The target is a rhodanese domain-containing protein from Dikarya.

Target sequence, possibly one domain of the protein: MANVSDLKYITVATLREWLKKGKSASNDKFAIVDVRDSDYAGGHIKGCLHFPSGNFYNSLSELKDTLVQRNARDVVIHCAMSQSRAPKAALTFMKETAGLEHPFRVWVLKGGFTKWVMEYGEDSEVTEDYDRRFWDDDY

Starting nanobody, numbered sequentially along its chain: DVQLQESGGGLVQAGGSLRLSCAASGSIDNFIKLGWWRQAPGKEREFVARIFLNGDIRLADSVKGRFTISIDSAENTLALQMNRLKPEDTAVYYCFALRSRRYWGQGTQVTVSS

Co-folded model of the target and the binder:
């Protein structure tokens, strides 16, 4: 049974390297799952799948099918800060995919999209739809 | 819909202190960042301070060393501690919070007499 002590974390720097390389540290395909809800704004990580946390459990079948179809072995889950929604989503995903023929390595992105956008928001190779005005303190 | 309500404004002598509070409808933990702007008579609204929920803080240069911004999750409030107040700090102070967009409070008047 998965619990919070089973959660593994990935840094924004490591995930950026995966995006640039096109493969995870295990040399496998990976996917990024953004679970932000109404705060899904100001941009997102390039190529992420958006599965809002408020409906995450009900959309798990669709997410699993998408990940299997893409042959993704590593799944990186994040929200805005990765302090609550993303850990909960990761635990739910781990519990509901345990024992499947398609095993997954699940990661929580440390710092969430907020950390990502502060470091890499203006890098269009890894960030899509960046909105400077949304994040800028002077607007 | 998010509603923000400021309190703690008033009249204070130069050199004095005030503490502003901002109460939010719903959990303050649901926002990306929160902060304060101010508008003096005849001037445009200007940035004062903001805090990300992870504790990352930015202050305007004009208030650095004098103002402190904080979140009290237990009280579900944002606070602005203002010390060593100057007459040029006189303004209406607005709370803001960011989630899908910026939400604004109604403002609270701060007046600093010389």
């Amino acid at each position: 049974m998965a619990n919070v002590s089973d959660l593994k974390y990935i840094t924004v720097a490591t995930l950026r390297e995966w995006l640039k390389k096109g493969k995870s540290a295990s040399n496998d395909k990976f996917a990024i799952v953004d679970v932000r809800d109404s705060d899904y704004a100001g941009g997102h990580i390039k190529g992420c799948l958006h599965f809002p946390s408020g409906n995450f459990y009900n959309s798990l079948s669709e997410l699993k099918d998408t990940l299997v179809q893409r042959n993704a072995r590593d799944v990186v889950i994040h929200c805005a800060m990765s302090q609550s929604r993303a850990p909960k989503a990761a635990l739910t995903f781990m519990k509901e995919t345990a024992g499947l023929e398609h095993p997954f390595r699940v990661w929580v992105l440390k710092g969430g999209f907020t950390k990502w956008v502060m470091e890499y928001g203006e890098d269009s190779e890894v960030t899509e739809d960046y909105d400077r005005r949304f994040w800028d303190d002077d607007y | 819909d998010v509603q923000l309500q400021e309190s703690g404004g008033g009249l204070v002598q130069a050199g004095g202190s005030l503490r502003l509070s901002c109460a939010a409808s719903g959990s303050i933990d649901n926002f990306i960042k929160l902060g304060w702007w101010r508008q003096a008579p005849g001037k445009e609204r200007e940035f004062v301070a903001r805090i990300f929920l992870n504790g990352d803080i930015r202050l305007a240069d004009s208030v650095k060393g004098r103002f402190t911004i904080s979140i009290d999750s237990a009280e579900n409030t944002l606070a602005l501690q203002m010390n060593r107040l100057k007459p040029e700090d006189t303004a209406v102070y607005y709370c803001f919070a960011l989630r899908s967009r910026r939400y604004w409070g109604q403002g609270t008047q701060v007046t600093v007499s010389s």

All structures and binding effects here are computed rather than measured, and may be mistaken.

## Trial 1: positions 52 and 100

The nanobody receives F52Y in its CDR2 loop and S100N in CDR3. F52 rests against the target's M81 and T114, while S100 only grazes target residues S38, A41 and F134.

Predicted affinity rises, and both changes carry forward. The new residues keep the same neighbours, and binder R99 now leans on S38. Tyrosine preserves the ring and adds a hydroxyl, which may suit a partly polar patch, but the contacts do not show which change helps.

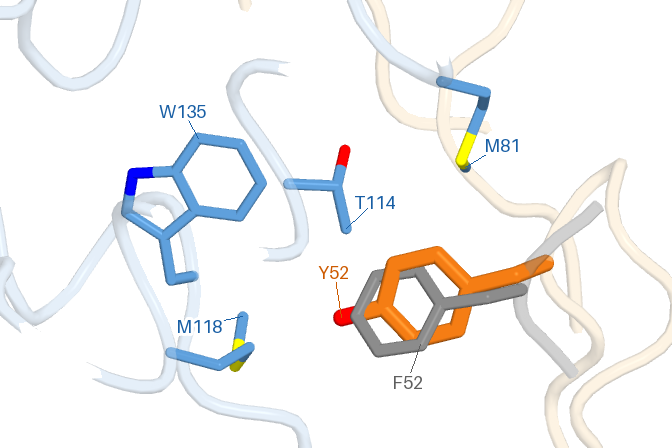
F52Y beside target M81, T114, M118 and W135, with the old side chain gray, the new one orange and target residues blue. Here and below, any dashes link polar atoms that lie close in one sampled model; the description keeps to bonds found in a majority of the models.

## Trial 2: positions 30, 54, 58 and 99

The changes are N30Y in CDR1, N54D, R58K and R99E. N30 brushes the target's D39, N54 touches M81, R58 forms salt bridges with D137 and D138, and R99 lies against S38 and D39.

This variant is far less likely to bind, by the model, and has no reliable docked position. Adding negative charge against an acidic surface is a plausible cause, especially with E99 replacing a neighbour of D39.

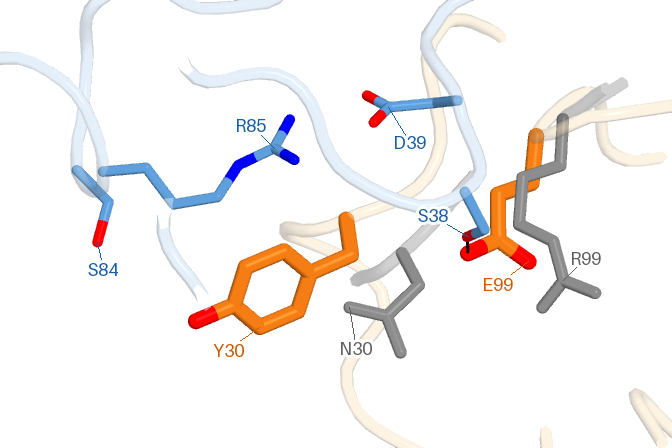
R99E and N30Y with target S38, D39, S84 and R85.

## Trial 3: positions 32 and 102

I32V shortens a side chain nestled against the target's D39, F134 and W135. R102E replaces an arginine that hydrogen-bonds to the backbone of target D136 and Y139 and also rests on Y139.

Predicted affinity falls sharply, and the model cannot place the nanobody with confidence. Glutamate cannot donate arginine's hydrogen bonds and may be repelled by the target's acidic tail. Valine may also fill the aromatic patch less well.

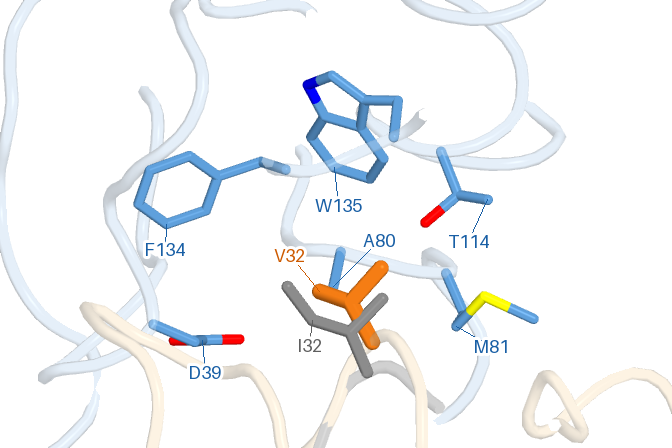
I32V among target D39, M81, F134 and W135.

## Trial 4: positions 52 and 58

Y52I removes the ring lying on the target's M81 and T114, and R58H replaces the arginine paired with D137 and D138.

The result is a much poorer predicted binder, with no dependable structure for the complex. Histidine is shorter than arginine and mostly uncharged, so it probably cannot sustain the salt bridges. Losing the flat ring may add to the cost.

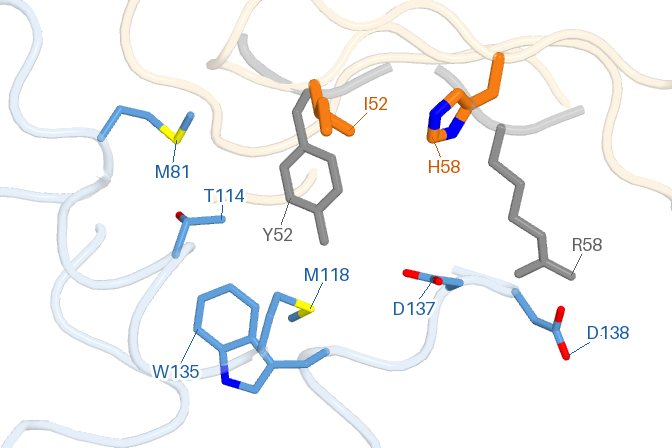
Y52I and R58H with target M81, T114, D137 and D138.

## Trial 5: positions 53 and 102

L53I alters a leucine at the edge of the target's M81. R102Q changes the arginine that holds the backbone of target D136 and Y139.

By the model, binding becomes far less likely, and the docking is uncertain. Glutamine can donate hydrogen bonds but lacks arginine's reach and charge, so polarity alone may not suffice. A contribution from I53 cannot be excluded.

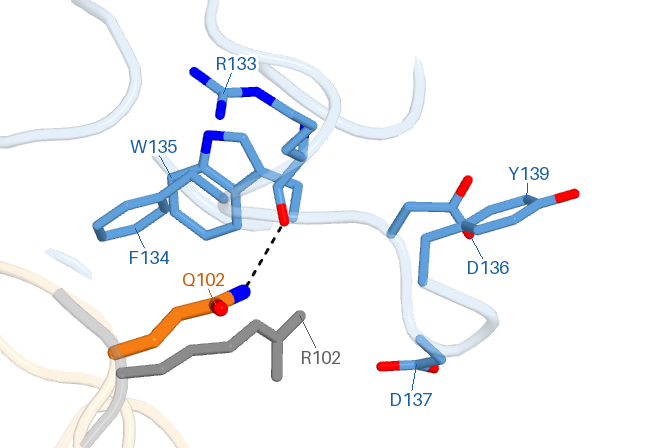
R102Q near target D136, D137 and Y139.

## Trial 6: positions 58 and 100 to 102

This trial combines R58K, N100G, R101M and R102Y. R58 pairs with the target's D137 and D138, and R102 bonds to the nearby backbone. N100 skims S38, A41 and F134, and R101 skims F134.

Predicted affinity drops steeply, and no trustworthy arrangement emerges. CDR3 loses positive charge that likely complements the target, and glycine may loosen the loop. Lysine keeps the charge at 58, though with fewer hydrogen-bond donors.

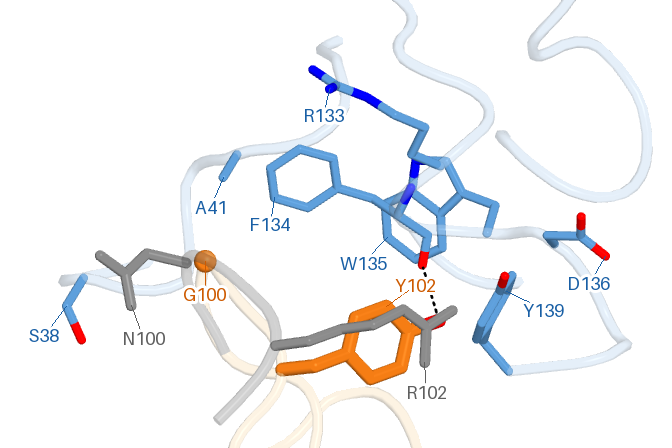
R102Y and N100G with target S38, A41, F134, D136 and Y139.

## Trial 7: positions 101 and 102

R101S and R102N substitute small polar residues for adjacent arginines. R101 has only slight contact with the target's F134, whereas R102 bonds to the backbone of D136 and Y139.

The variant is a far poorer predicted binder that the model cannot dock convincingly. Every replacement of R102 so far accompanies a large loss. That suggests its length and charge matter, although it is never changed alone.

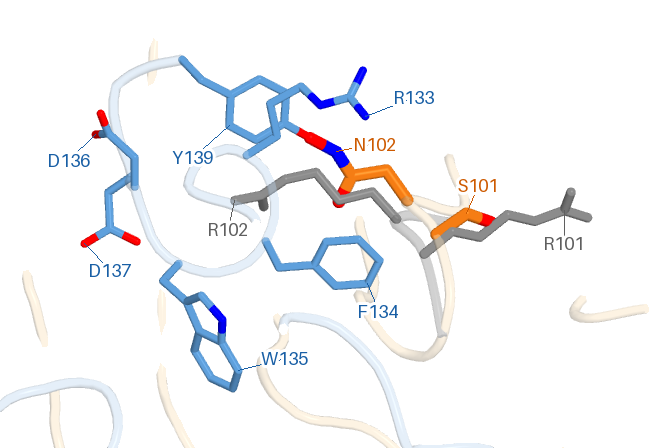
R101S and R102N near target R133, F134, D136 and Y139.

## Trial 8: positions 30, 31, 53 and 99

The changes are N30Y, F31I, L53M and R99I. N30 just reaches the target's D39, F31 has no lasting target contact, L53 grazes M81, and R99 lies against S38 and D39.

This combination is more likely to bind, by the model, and becomes the best design so far, keeping all four changes. Y30 spreads across target D37, D39 and R85, and M53 settles against M81. I31 still has no steady partner, and I99 only brushes S38, D39 and F134.

The broad ring and flexible methionine plausibly improve the fit, though neither is tested alone. N30Y also appears in trial 2, so that loss probably depends on its companions.

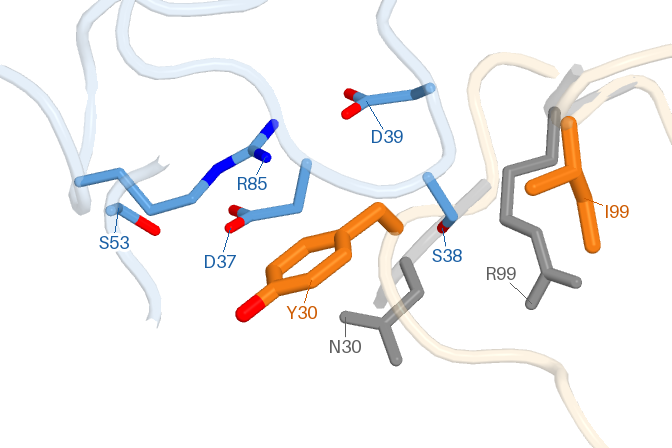
R99I and N30Y with target D37, S38, D39 and R85.

## Trial 9: positions 30 and 50

Y30E replaces the ring covering the target's D37, D39 and R85. R50Y replaces a CDR2 arginine that lies against D137 and forms a salt bridge with it.

Predicted affinity falls a long way, leaving no credible model of the complex. Glutamate could pair with R85, but the neighbouring aspartates would probably repel it. Tyrosine at 50 also lacks the charge to balance D137.

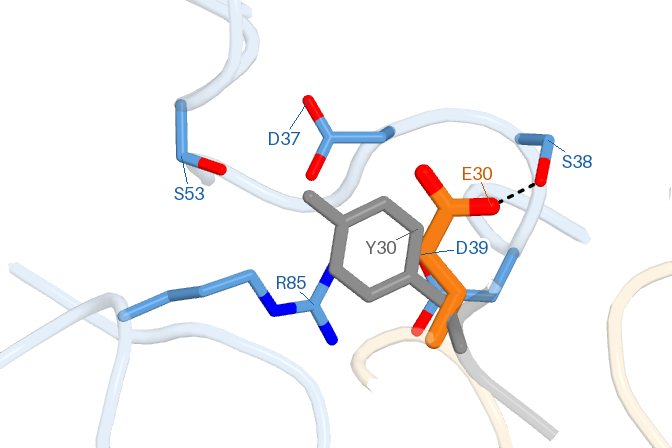
Y30E beside target D37, D39 and R85.

## Trial 10: positions 30 and 54

Y30G removes the side chain touching the target's D37, D39 and R85. N54D puts a negative charge on a residue that contacts M81.

The model rates this variant much less likely to bind. G30 merely brushes S38 and D39, while D54 stays against M81. Binder I99 moves onto D39, but Y52 loses T114. Losing the ring's contact area is a likely cause, and aspartate may be unfavorable beside nonpolar methionine.

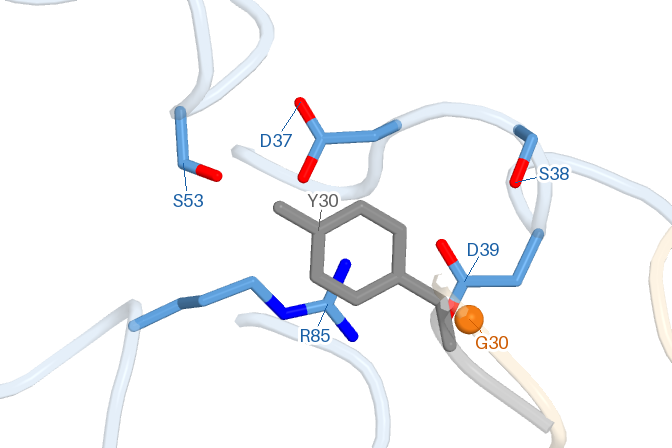
Y30G with target D37, S38, D39 and R85.

## Trial 11: positions 53 and 100

M53I changes the methionine resting on the target's M81. N100S restores the starting serine at a position lightly touching S38, A41 and F134.

Predicted affinity falls, though less than in the other losses so far. Both new residues keep the same partners, so the contacts do not explain the decline. Isoleucine branches near the backbone and may adapt less easily than methionine, or serine may undo part of trial 1's gain.

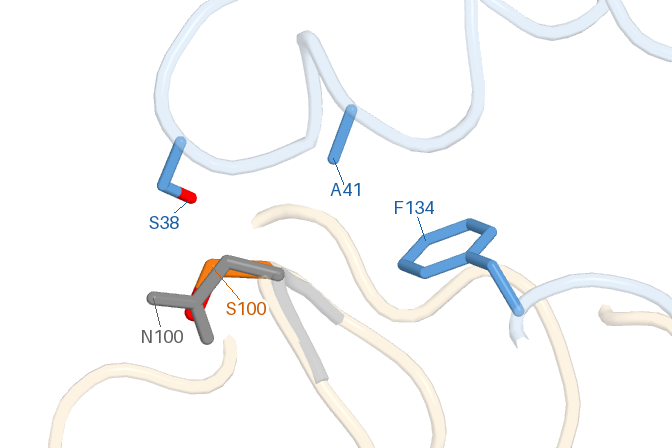
N100S near target S38, A41 and F134.

## Trial 12: positions 54 and 100

N54F and N100W introduce large aromatic side chains. N54 contacts the target's M81, and N100 sits at the fringe of S38, A41 and F134.

This is a much poorer predicted binder. F54 reaches M81, T114 and M118, and W100 presses on S38. However, binder Y52 loses M81, and I32 trades D39 for T114. The added bulk seems to shift the interface, so new contacts come at the expense of established ones.

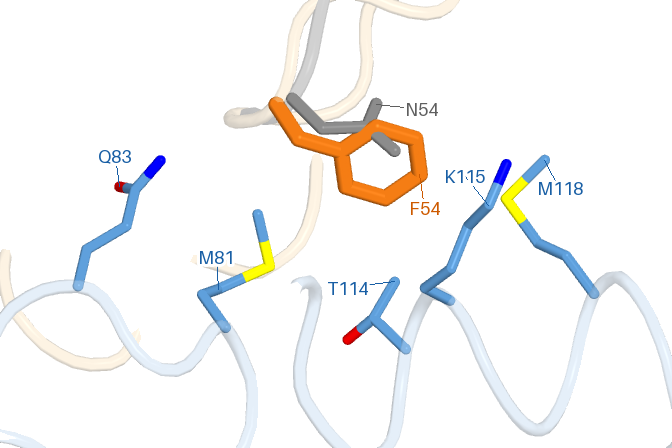
N54F with target M81, T114 and M118, the old binder laid onto the new pose.

## Trial 13: positions 30, 32, 33 and 58

The changes are Y30W, I32R, K33F and R58A. Y30 covers the target's D37, D39 and R85, and I32 meets D39, F134 and W135. K33 hydrogen-bonds to the W135 backbone and forms a salt bridge with D137, while R58 pairs with D137 and D138.

Binding is far less likely, by the model, and the nanobody's placement is unresolved. Neither F33 nor A58 can form salt bridges, and R32 may crowd the aromatic patch. Tryptophan's own effect at 30 remains unknown.

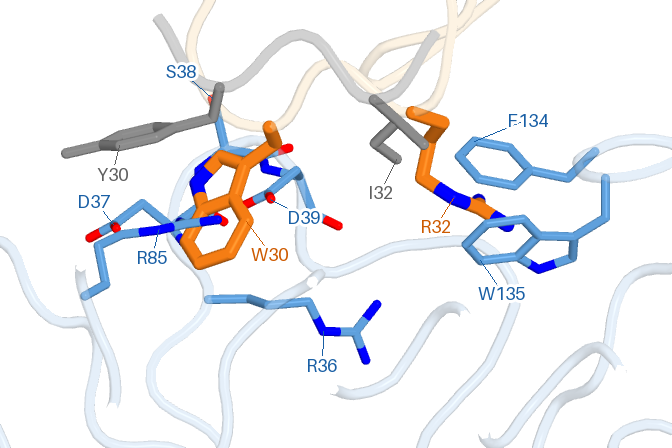
Y30W and I32R with target D37, D39, R85, F134 and W135, the variant laid onto the earlier design's pose.

## Trial 14: positions 50 and 98

R50H replaces an arginine salt-bridged to the target's D137. L98I reshapes a CDR3 leucine that rests on F134.

Predicted affinity drops heavily. H50 still touches D137 and hydrogen-bonds to it, but the salt bridge is gone, and I98 stays on F134. Binder W37 loses D138, and R58 no longer nestles against D137. A neutral hydrogen bond may be a weak substitute for the charge pair, though I98 could share the blame.

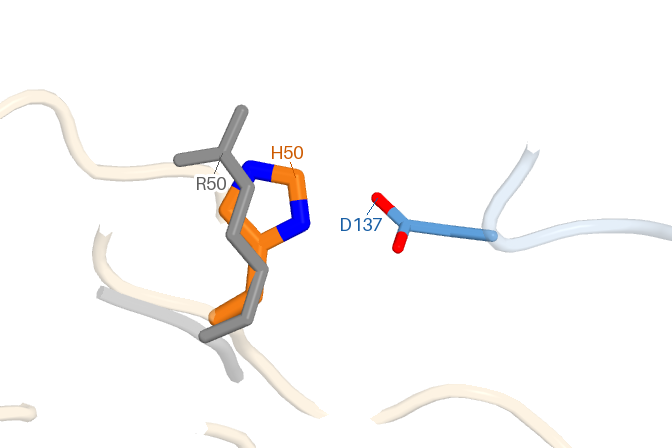
R50H beside target D137.

## Trial 15: positions 98 and 99

L98I is paired here with I99S. L98 lies against the target's F134, and I99 lightly touches S38, D39 and F134.

The variant is a far poorer predicted binder. I98 keeps F134, and S99 grazes D39, A41 and F134. Binder Y30 gains a hydrogen bond to D37, while R102 switches its backbone bond from D136 to R133. Both trials containing L98I fare badly, hinting that leucine's shape matters, although the small serine may also unsettle the loop.

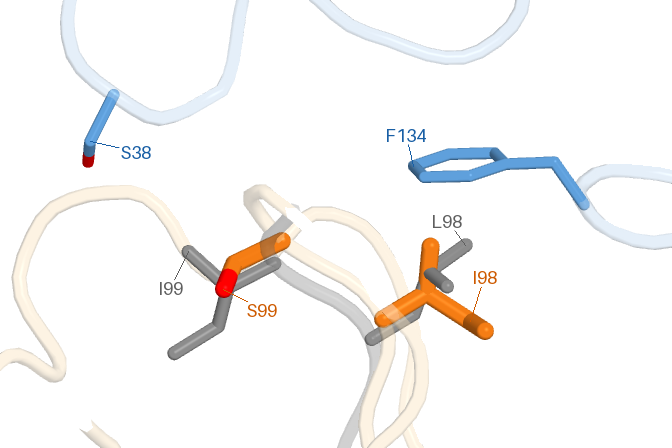
I99S and L98I with target S38 and F134.

## What this target wants

The best design overall comes from trial 8 and carries N30Y, F31I, F52Y, L53M, R99I and S100N. It is a far better predicted binder than the start, with a moderately confident modelled interface.

Final sequence: DVQLQESGGGLVQAGGSLRLSCAASGSIDYIIKLGWWRQAPGKEREFVARIYMNGDIRLADSVKGRFTISIDSAENTLALQMNRLKPEDTAVYYCFALINRRYWGQGTQVTVSS

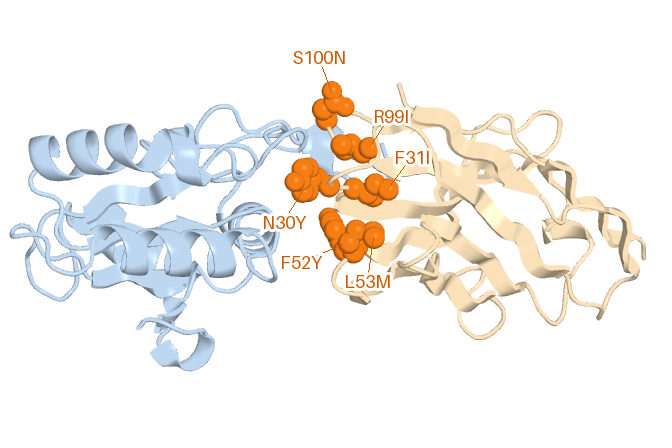
The final complex, with the target pale blue, the binder pale orange and side chains that differ from the start as orange spheres.

The predictions favor long, positive side chains facing the target's acidic tail. Binder K33, R50 and R58 converge on D137, with R58 also reaching D138, while R102 bonds to the D136 backbone. The binder's framework residues W37 and F47 lie against the same tail, though neither is varied.

Elsewhere, the predictions favor well-fitted hydrophobic and aromatic groups: binder I32 and L98 against target F134, Y52 and M53 against M81, and Y30 across D37, D39 and R85. Small, neutral asparagine appears to suit binder positions 54 and 100, and position 99 can do without a positive charge.

They disfavor adding acidic residues, removing the charged anchors, placing bulky rings at both 54 and 100, and swapping L98 for isoleucine. Because every trial combines changes, these preferences for individual positions remain inferences.